Nanobody mutations against a SnoaL-like protein from Enterococcus

A lysine on one strand of the target meets a pair of aspartates from the starting nanobody. The target is a SnoaL-like domain-containing protein from Enterococcus, and the site runs across its strands to a neighbouring helix. All structures and outcomes here are computed, with each predicted complex judged at its interface, and none is measured.

Target sequence: MIEKERARRIADEVVTYFLSHDCTDITSQMTFKEVGFTAKVCGPCPERPADLEHFIDMLNTPRDITLENYYVELLGGHQTIHEEKDYYLLGLMIDEATIVFEDDFLTVHLFRKTYGQGN

Starting nanobody: EVQLVESGGGLVQAGGSLRLSCAASGRTDSIFYMGWFRQAPGKERTFVARILSIDGDTYYADSVKGRFTISRDNAKNTVYLQMNSLKPEDTAIYYCAALVILTPYSTKKYWGQGTQVTVSS

This is the structural model for those sequences.
Amino acid sequence: MIEKERARRIADEVVTYFLSHDCTDITSQMTFKEVGFTAKVCGPCPERPADLEHFIDMLNTPRDITLENYYVELLGGHQTIHEEKDYYLLGLMIDEATIVFEDDFLTVHLFRKTYGQGN
Amino acid sequence: EVQLVESGGGLVQAGGSLRLSCAASGRTDSIFYMGWFRQAPGKERTFVARILSIDGDTYYADSVKGRFTISRDNAKNTVYLQMNSLKPEDTAIYYCAALVILTPYSTKKYWGQGTQVTVSS
């Protein structure tokens, strides 16, 4: 399993969240380091997303390294449109999530530690 | 629970420079960003610049881009606003702000008392 492909899928799901809420001026930034990768997706959003608290809850689901390979295959596959299940799967694959909506601007910052790398 | 203390304001001629400082104290580990807003006489308070705590990325209002630089000294919990090529329209009270994450769902913005910047022609 290619870690860069996993990172792309994770970032794509966050971009999809923005698009689904008509947040169409999006900046997406990924950074890869030895310890892991970060993704930051941000941009103006005309209204606070109605499901933002649910999104925050799902992304803050504790990561599940033991079943991660199964979850990666489900993320963004042939399944339904991006809904609760996709958010939950995303949460299971990341270590930290910070989501802030303020002044009509949405910021999502994720961190995923590289598996098997101590530092 | 965050206290912000600004300094560095003053009177300067157009084309000149000033450097503002803002020291944060209290529960600073939950700060999402620190930044600057300004309020000209009779106008609403407007965004100037901010720097994110998590990655150091900076954001600027269009009116100051290229002239102002925000930076941070992590060791001192202090942010700076270097203001170059100042114009009379930059005259305002400059407020330091900190956006603090209270819970995963909520934030609070804390304000300093402000420092006056006056740019004479």
């Amino acid at each position: 399993m290619i870690e860069k492909e996993r990172a792309r899928r994770i970032a794509d799901e966050v971009v999809t969240y923005f698009l689904s809420h008509d947040c169409t001026d999006i900046t997406s930034q990924m950074t890869f380091k030895e310890v892991g990768f970060t993704a930051k997706v941000c941009g103006p959003c005309p209204e606070r997303p109605a499901d933002l608290e649910h999104f925050i809850d799902m992304l803050n689901t504790p990561r599940d390294i033991t079943l991660e390979n199964y979850y990666v295959e489900l993320l963004g596959g042939h399944q339904t449109i991006h809904e609760e299940k996709d958010y939950y799967l995303l949460g299971l694959m990341i270590d930290e999530a910070t989501i802030v909506f303020e002044d009509d601007f949405l910021t999502v910052h994720l961190f995923r530690k590289t598996y098997g790398q101590g530092n | 629970e965050v206290q912000l203390v600004e300094s560095g304001g003053g009177l300067v001629q157009a084309g000149g420079s000033l450097r503002l400082s803002c020291a944060a104290s209290g529960r600073t580990d939950s700060i999402f960003y620190m930044g600057w807003f300004r309020q000209a006489p009779g106008k609403e308070r407007t965004f100037v610049a901010r720097i994110l705590s998590i990655d150091g990325d900076t954001y600027y209002a269009d009116s100051v881009k290229g002239r102002f630089t925000i930076s941070r000294d992590n060791a001192k919990n202090t942010v700076y606003l270097q203001m170059n090529s100042l114009k009379p329209e930059d005259t305002a009270i400059y407020y330091c702000a900190a956006l603090v994450i209270l819970t995963p769902y909520s934030t609070k913005k804390y304000w300093g008392q402000g420092t006056q910047v006056t740019v004479s022609s």

Numbering is sequential along each chain, without an antibody scheme. Each design is compared with the template, the best sequence so far, which is initially the starting nanobody.

Design 1. Predicted binding after I54G is far weaker. The binder's Ile54, in CDR2, packs against target His109, and with glycine no reliable pose emerges. Removing the side chain probably costs nonpolar contact and also loosens the loop. The template keeps Ile54.

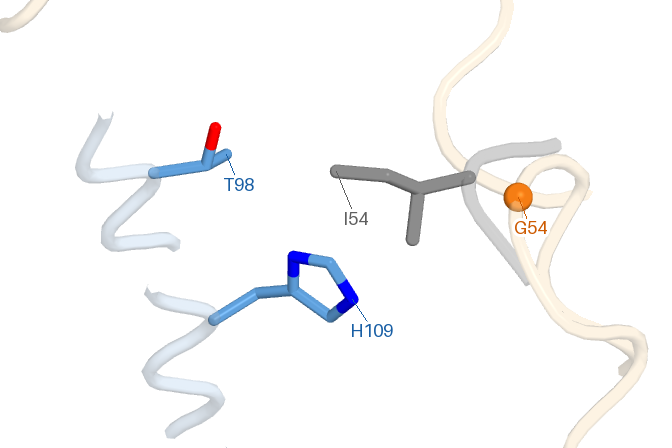
I54G near target Thr98 and His109, with the old side chain in gray, the new in orange and target residues in blue. Dashes in these pictures mark polar contacts in a single prediction; some don't hold up in repeat predictions, and the text doesn't count them.

Design 2. As a result of D55R, predicted affinity falls sharply. The binder's Asp55, in CDR2, forms a salt bridge with target Lys40, while the arginine variant cannot be placed with confidence. Reversing the charge likely turns attraction into repulsion. Asp55 stays.

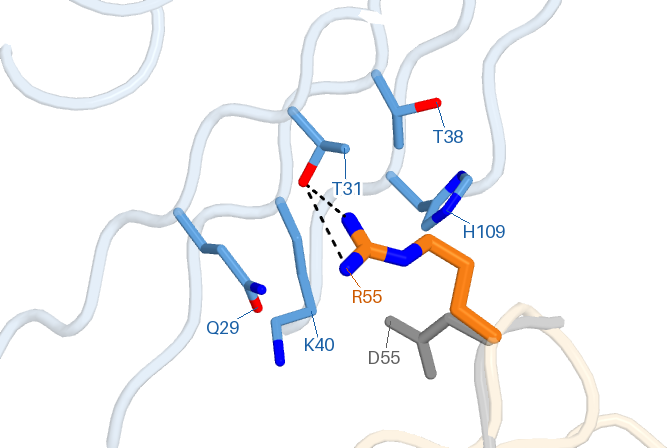
D55R with target Gln29, Lys40 and His109.

Design 3. With P104R, this binder is expected to grip the target about as well as before. Pro104, in CDR3, only grazes target Ile56 and Ile99. Arginine lies against Ile56 and Asn60, but the added contact brings no evident gain, and proline is retained.

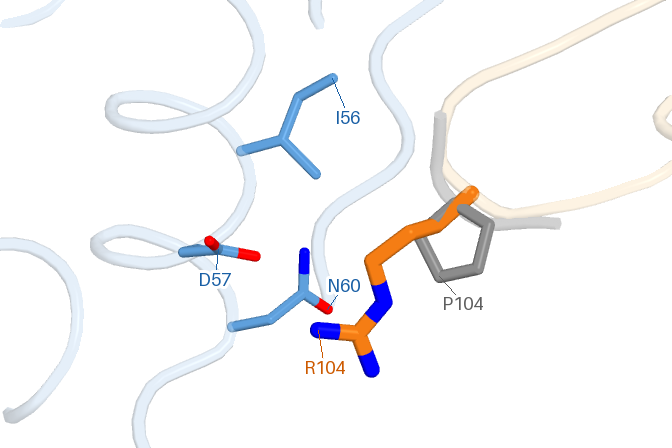
P104R with target Ile56, Asp57 and Asn60.

Design 4. The computed verdict on D57Y is reduced binding. The binder's Asp57, in CDR2, also pairs with target Lys40. Tyrosine trades that salt bridge for packing against Thr27, Lys40 and Cys42, and the binder's Phe37 newly meets target Asp103. The extra packing apparently cannot repay the lost charge pair, so the mutation is dropped.

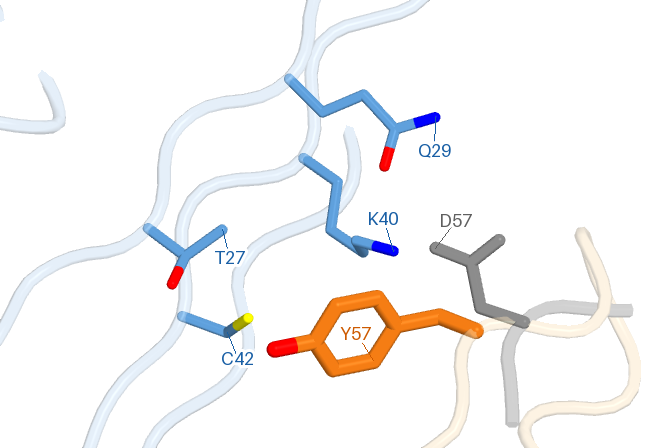
D57Y with target Thr27, Lys40 and Cys42.

Design 5. Modelled binding after F32V is much weaker. The binder's Phe32, in CDR1, rests on target Thr98, Val100 and Thr107, and the valine variant finds no dependable pose. Valine is hydrophobic too, but is probably too short to cover this strand surface. The template is unchanged.

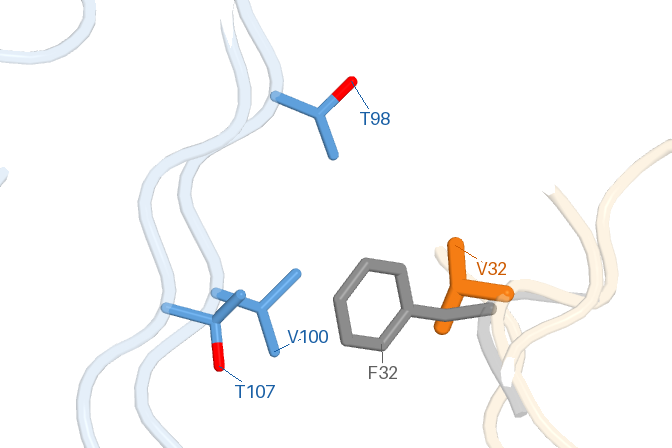
F32V laid onto the template's pose, with target Thr98, Val100 and Thr107.

Design 6. As a result of D57L, expected affinity decreases steeply. Leucine cannot make the salt bridge from binder Asp57 to target Lys40, and the complex becomes uncertain. Both neutral replacements lose ground, which suggests that the negative charge matters. Asp57 stays.

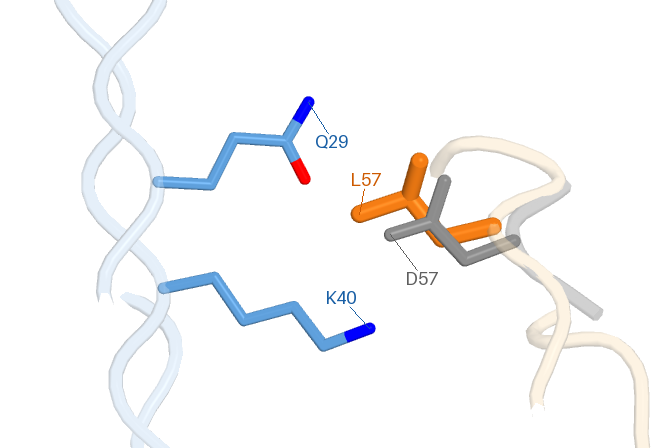
D57L with target Gln29 and Lys40.

Design 7. With F32Y, this binder is predicted to grip the target better. The CDR1 ring stays on target Val100 but exchanges Thr98 and Thr107 for His109, where it both packs and forms a hydrogen bond. The binder's Lys109 stops packing against target Glu102, though its salt bridges remain. The gain plausibly comes from keeping the ring while giving the histidine a polar partner. This design becomes the template.

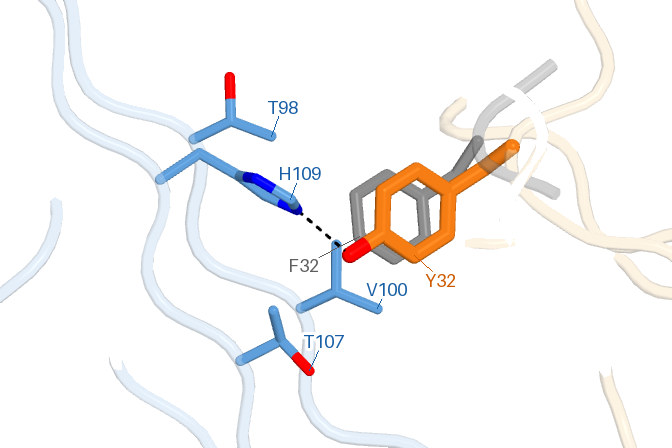
F32Y with target Thr98, Val100, Thr107 and His109.

Design 8. The modelled verdict on I101T is greatly reduced binding. The binder's Ile101, in CDR3, sits against target Val100, which threonine only brushes. The binder's Lys109 regains its packing on target Glu102, to little avail. A smaller, more polar side chain seems a poor match for the valine, and Ile101 is kept.

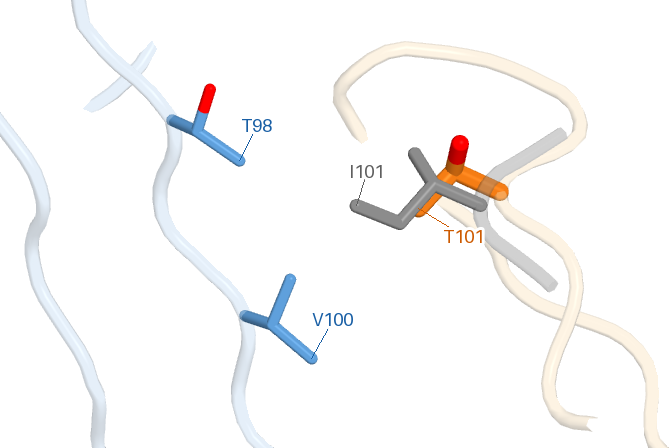
I101T with target Thr98 and Val100.

Design 9. Predicted binding after L99F is far weaker. The binder's Leu99, in CDR3, lies against target Glu102, and phenylalanine yields no trustworthy pose. The larger, rigid ring may crowd this spot, although no contacts are available to confirm it. Leu99 stays.

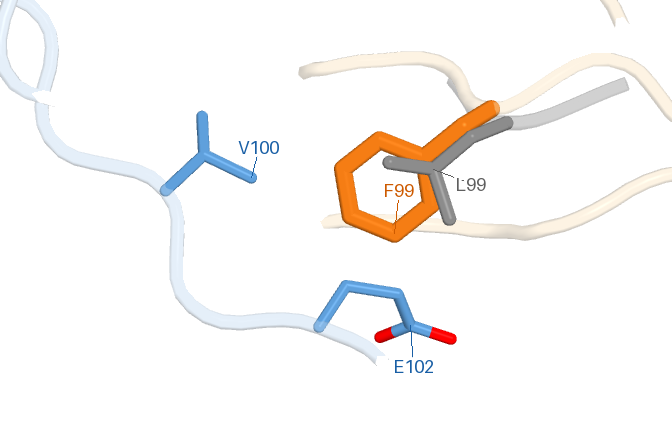
L99F with target Val100 and Glu102.

Design 10. As a result of P104K, computed affinity roughly holds. Where the CDR3 proline makes only glancing contact, lysine packs on target Ile56 and forms a salt bridge with target Asp57. Meanwhile the binder's Ile101 loses its packing on target Val100, which may offset the gain. Neither basic residue at this position improves on proline, so it remains.

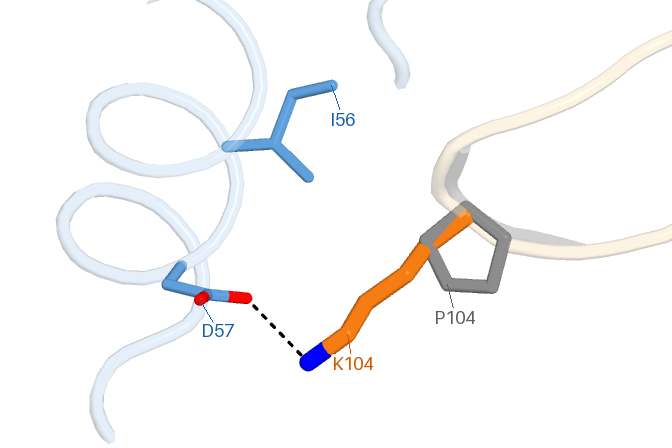
P104K with target Ile56 and Asp57.

Design 11. With L52F, this binder is expected to grip the target worse. Leu52, in CDR2, scarcely reaches target Lys40 and His109. Phenylalanine packs against Thr107 and His109, and the binder's Tyr32 picks up target Thr98. These added contacts do not explain the decline. The mutation is not kept.

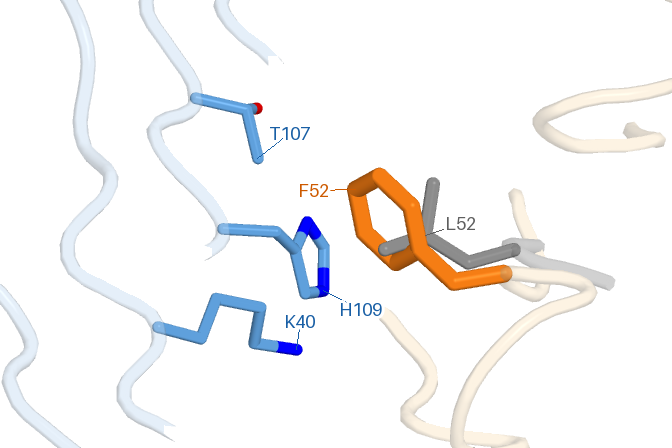
L52F with target Lys40, Thr107 and His109.

Design 12. The predicted verdict on Y32P is a large loss of binding. The binder's Tyr32 covers target Val100 and hydrogen-bonds to His109, while the proline variant has no convincing pose. Proline offers neither the aromatic face nor the hydroxyl, and it may also distort CDR1. Tyr32 stays.

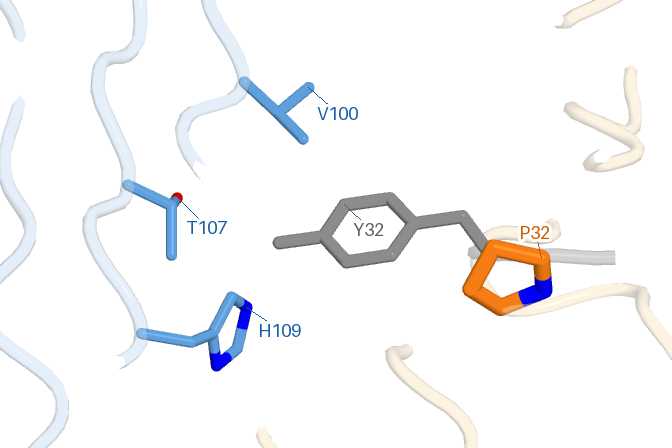
Y32P laid onto the template's pose, with target Val100, Thr107 and His109.

Design 13. Computed binding after Y32R is much weaker. The tyrosine's contacts with target Val100 and His109 give way to an uncertain placement. Arginine is long and can donate hydrogen bonds, but its flexible, charged side chain presumably cannot stand in for a ring on the valine. The template is unchanged.

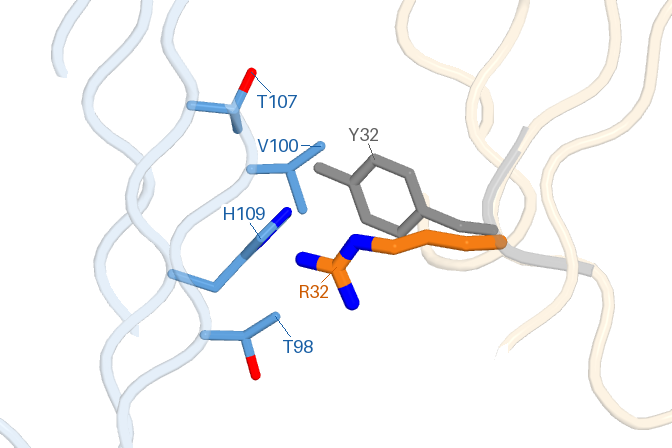
Y32R laid onto the template's pose, with target Thr98, Val100, Thr107 and His109.

Design 14. As a result of L52E, predicted affinity increases. Glutamate turns the leucine's marginal contact into a salt bridge with target Lys40, joining the binder's Asp55 and Asp57 around that charge. The binder's Ile54 also gains packing on target Thr98. Set beside L52F, this suggests that the position benefits from negative charge rather than bulk. This design becomes the template.

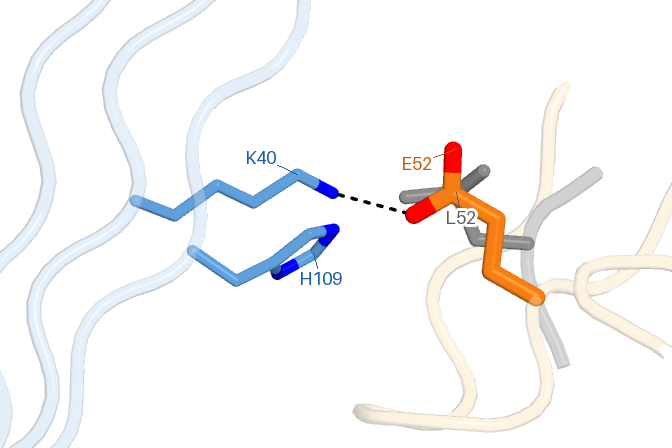
L52E with target Lys40 and His109.

Design 15. With K109R, the modelled grip on the target is about the same. The binder's Lys109, in CDR3, forms salt bridges with target Glu102 and Asp103, and arginine reproduces them. Either positive side chain appears to suit this acidic patch. Lysine is retained.

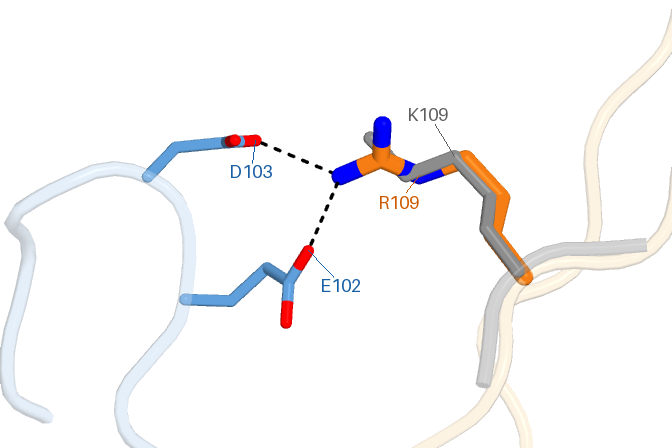
K109R with target Glu102 and Asp103.

Design 16. The computed verdict on Y32T is sharply reduced binding. Threonine hardly reaches target Val100 and loses the tyrosine's packing and hydrogen bond at His109. The binder's Tyr33 gains a hydrogen bond to target Asp103, but its Ile54 no longer packs on target Thr98. A hydroxyl without the ring's reach seems insufficient, in keeping with the other non-aromatic replacements. Tyr32 stays.

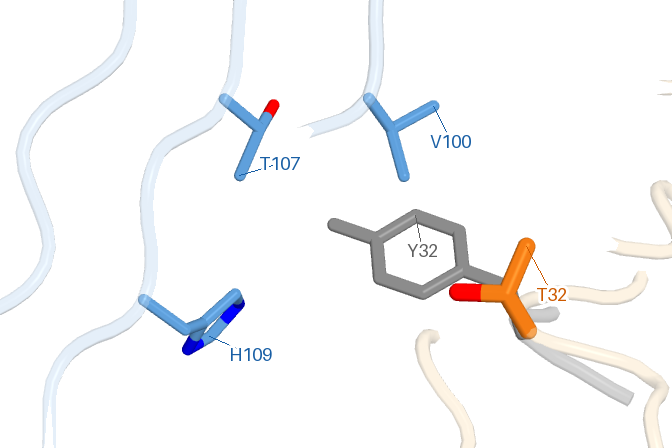
Y32T with target Val100, Thr107 and His109.

The best overall is design 14, carrying F32Y and L52E. It is predicted to bind far better than the starting nanobody, with moderate confidence in the modelled interface.

Final nanobody: EVQLVESGGGLVQAGGSLRLSCAASGRTDSIYYMGWFRQAPGKERTFVARIESIDGDTYYADSVKGRFTISRDNAKNTVYLQMNSLKPEDTAIYYCAALVILTPYSTKKYWGQGTQVTVSS

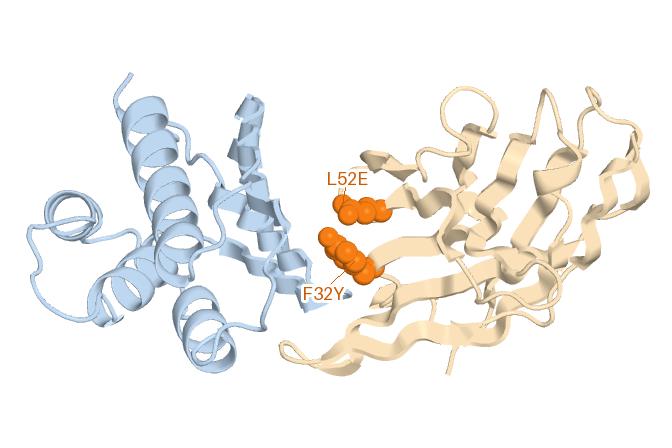
The final complex, with the target in pale blue, the binder in pale orange and the F32Y and L52E side chains as orange spheres.

The predictions favor acidic side chains around target Lys40, supplied by binder Glu52, Asp55 and Asp57, with a hydrogen bond from Tyr59 alongside. On the surface formed by target Thr98, Val100 and His109, they favor an aromatic ring at binder position 32, preferably tyrosine, supported by the nonpolar Ile54 and Ile101. At target Glu102 and Asp103, the final model has binder Leu99 packing and Thr107 hydrogen-bonding to the glutamate, while lysine or arginine at 109 pairs with both acids.

The binder's Tyr105 rests on the target helix at Glu53, Ile56 and Asp57, hydrogen-bonding to that aspartate and making a backbone hydrogen bond with Arg48, though no mutation tests its importance. Neighbouring position 104 accepts proline, lysine or arginine about equally.

The predictions disfavor removing or reversing the binder's negative charges near target Lys40, losing the ring at 32, shrinking the side chains at 54 or 101, and placing phenylalanine at 52 or 99. Added contact alone is a poor guide, since the favored mutations each give a specific target side chain a complementary polar partner.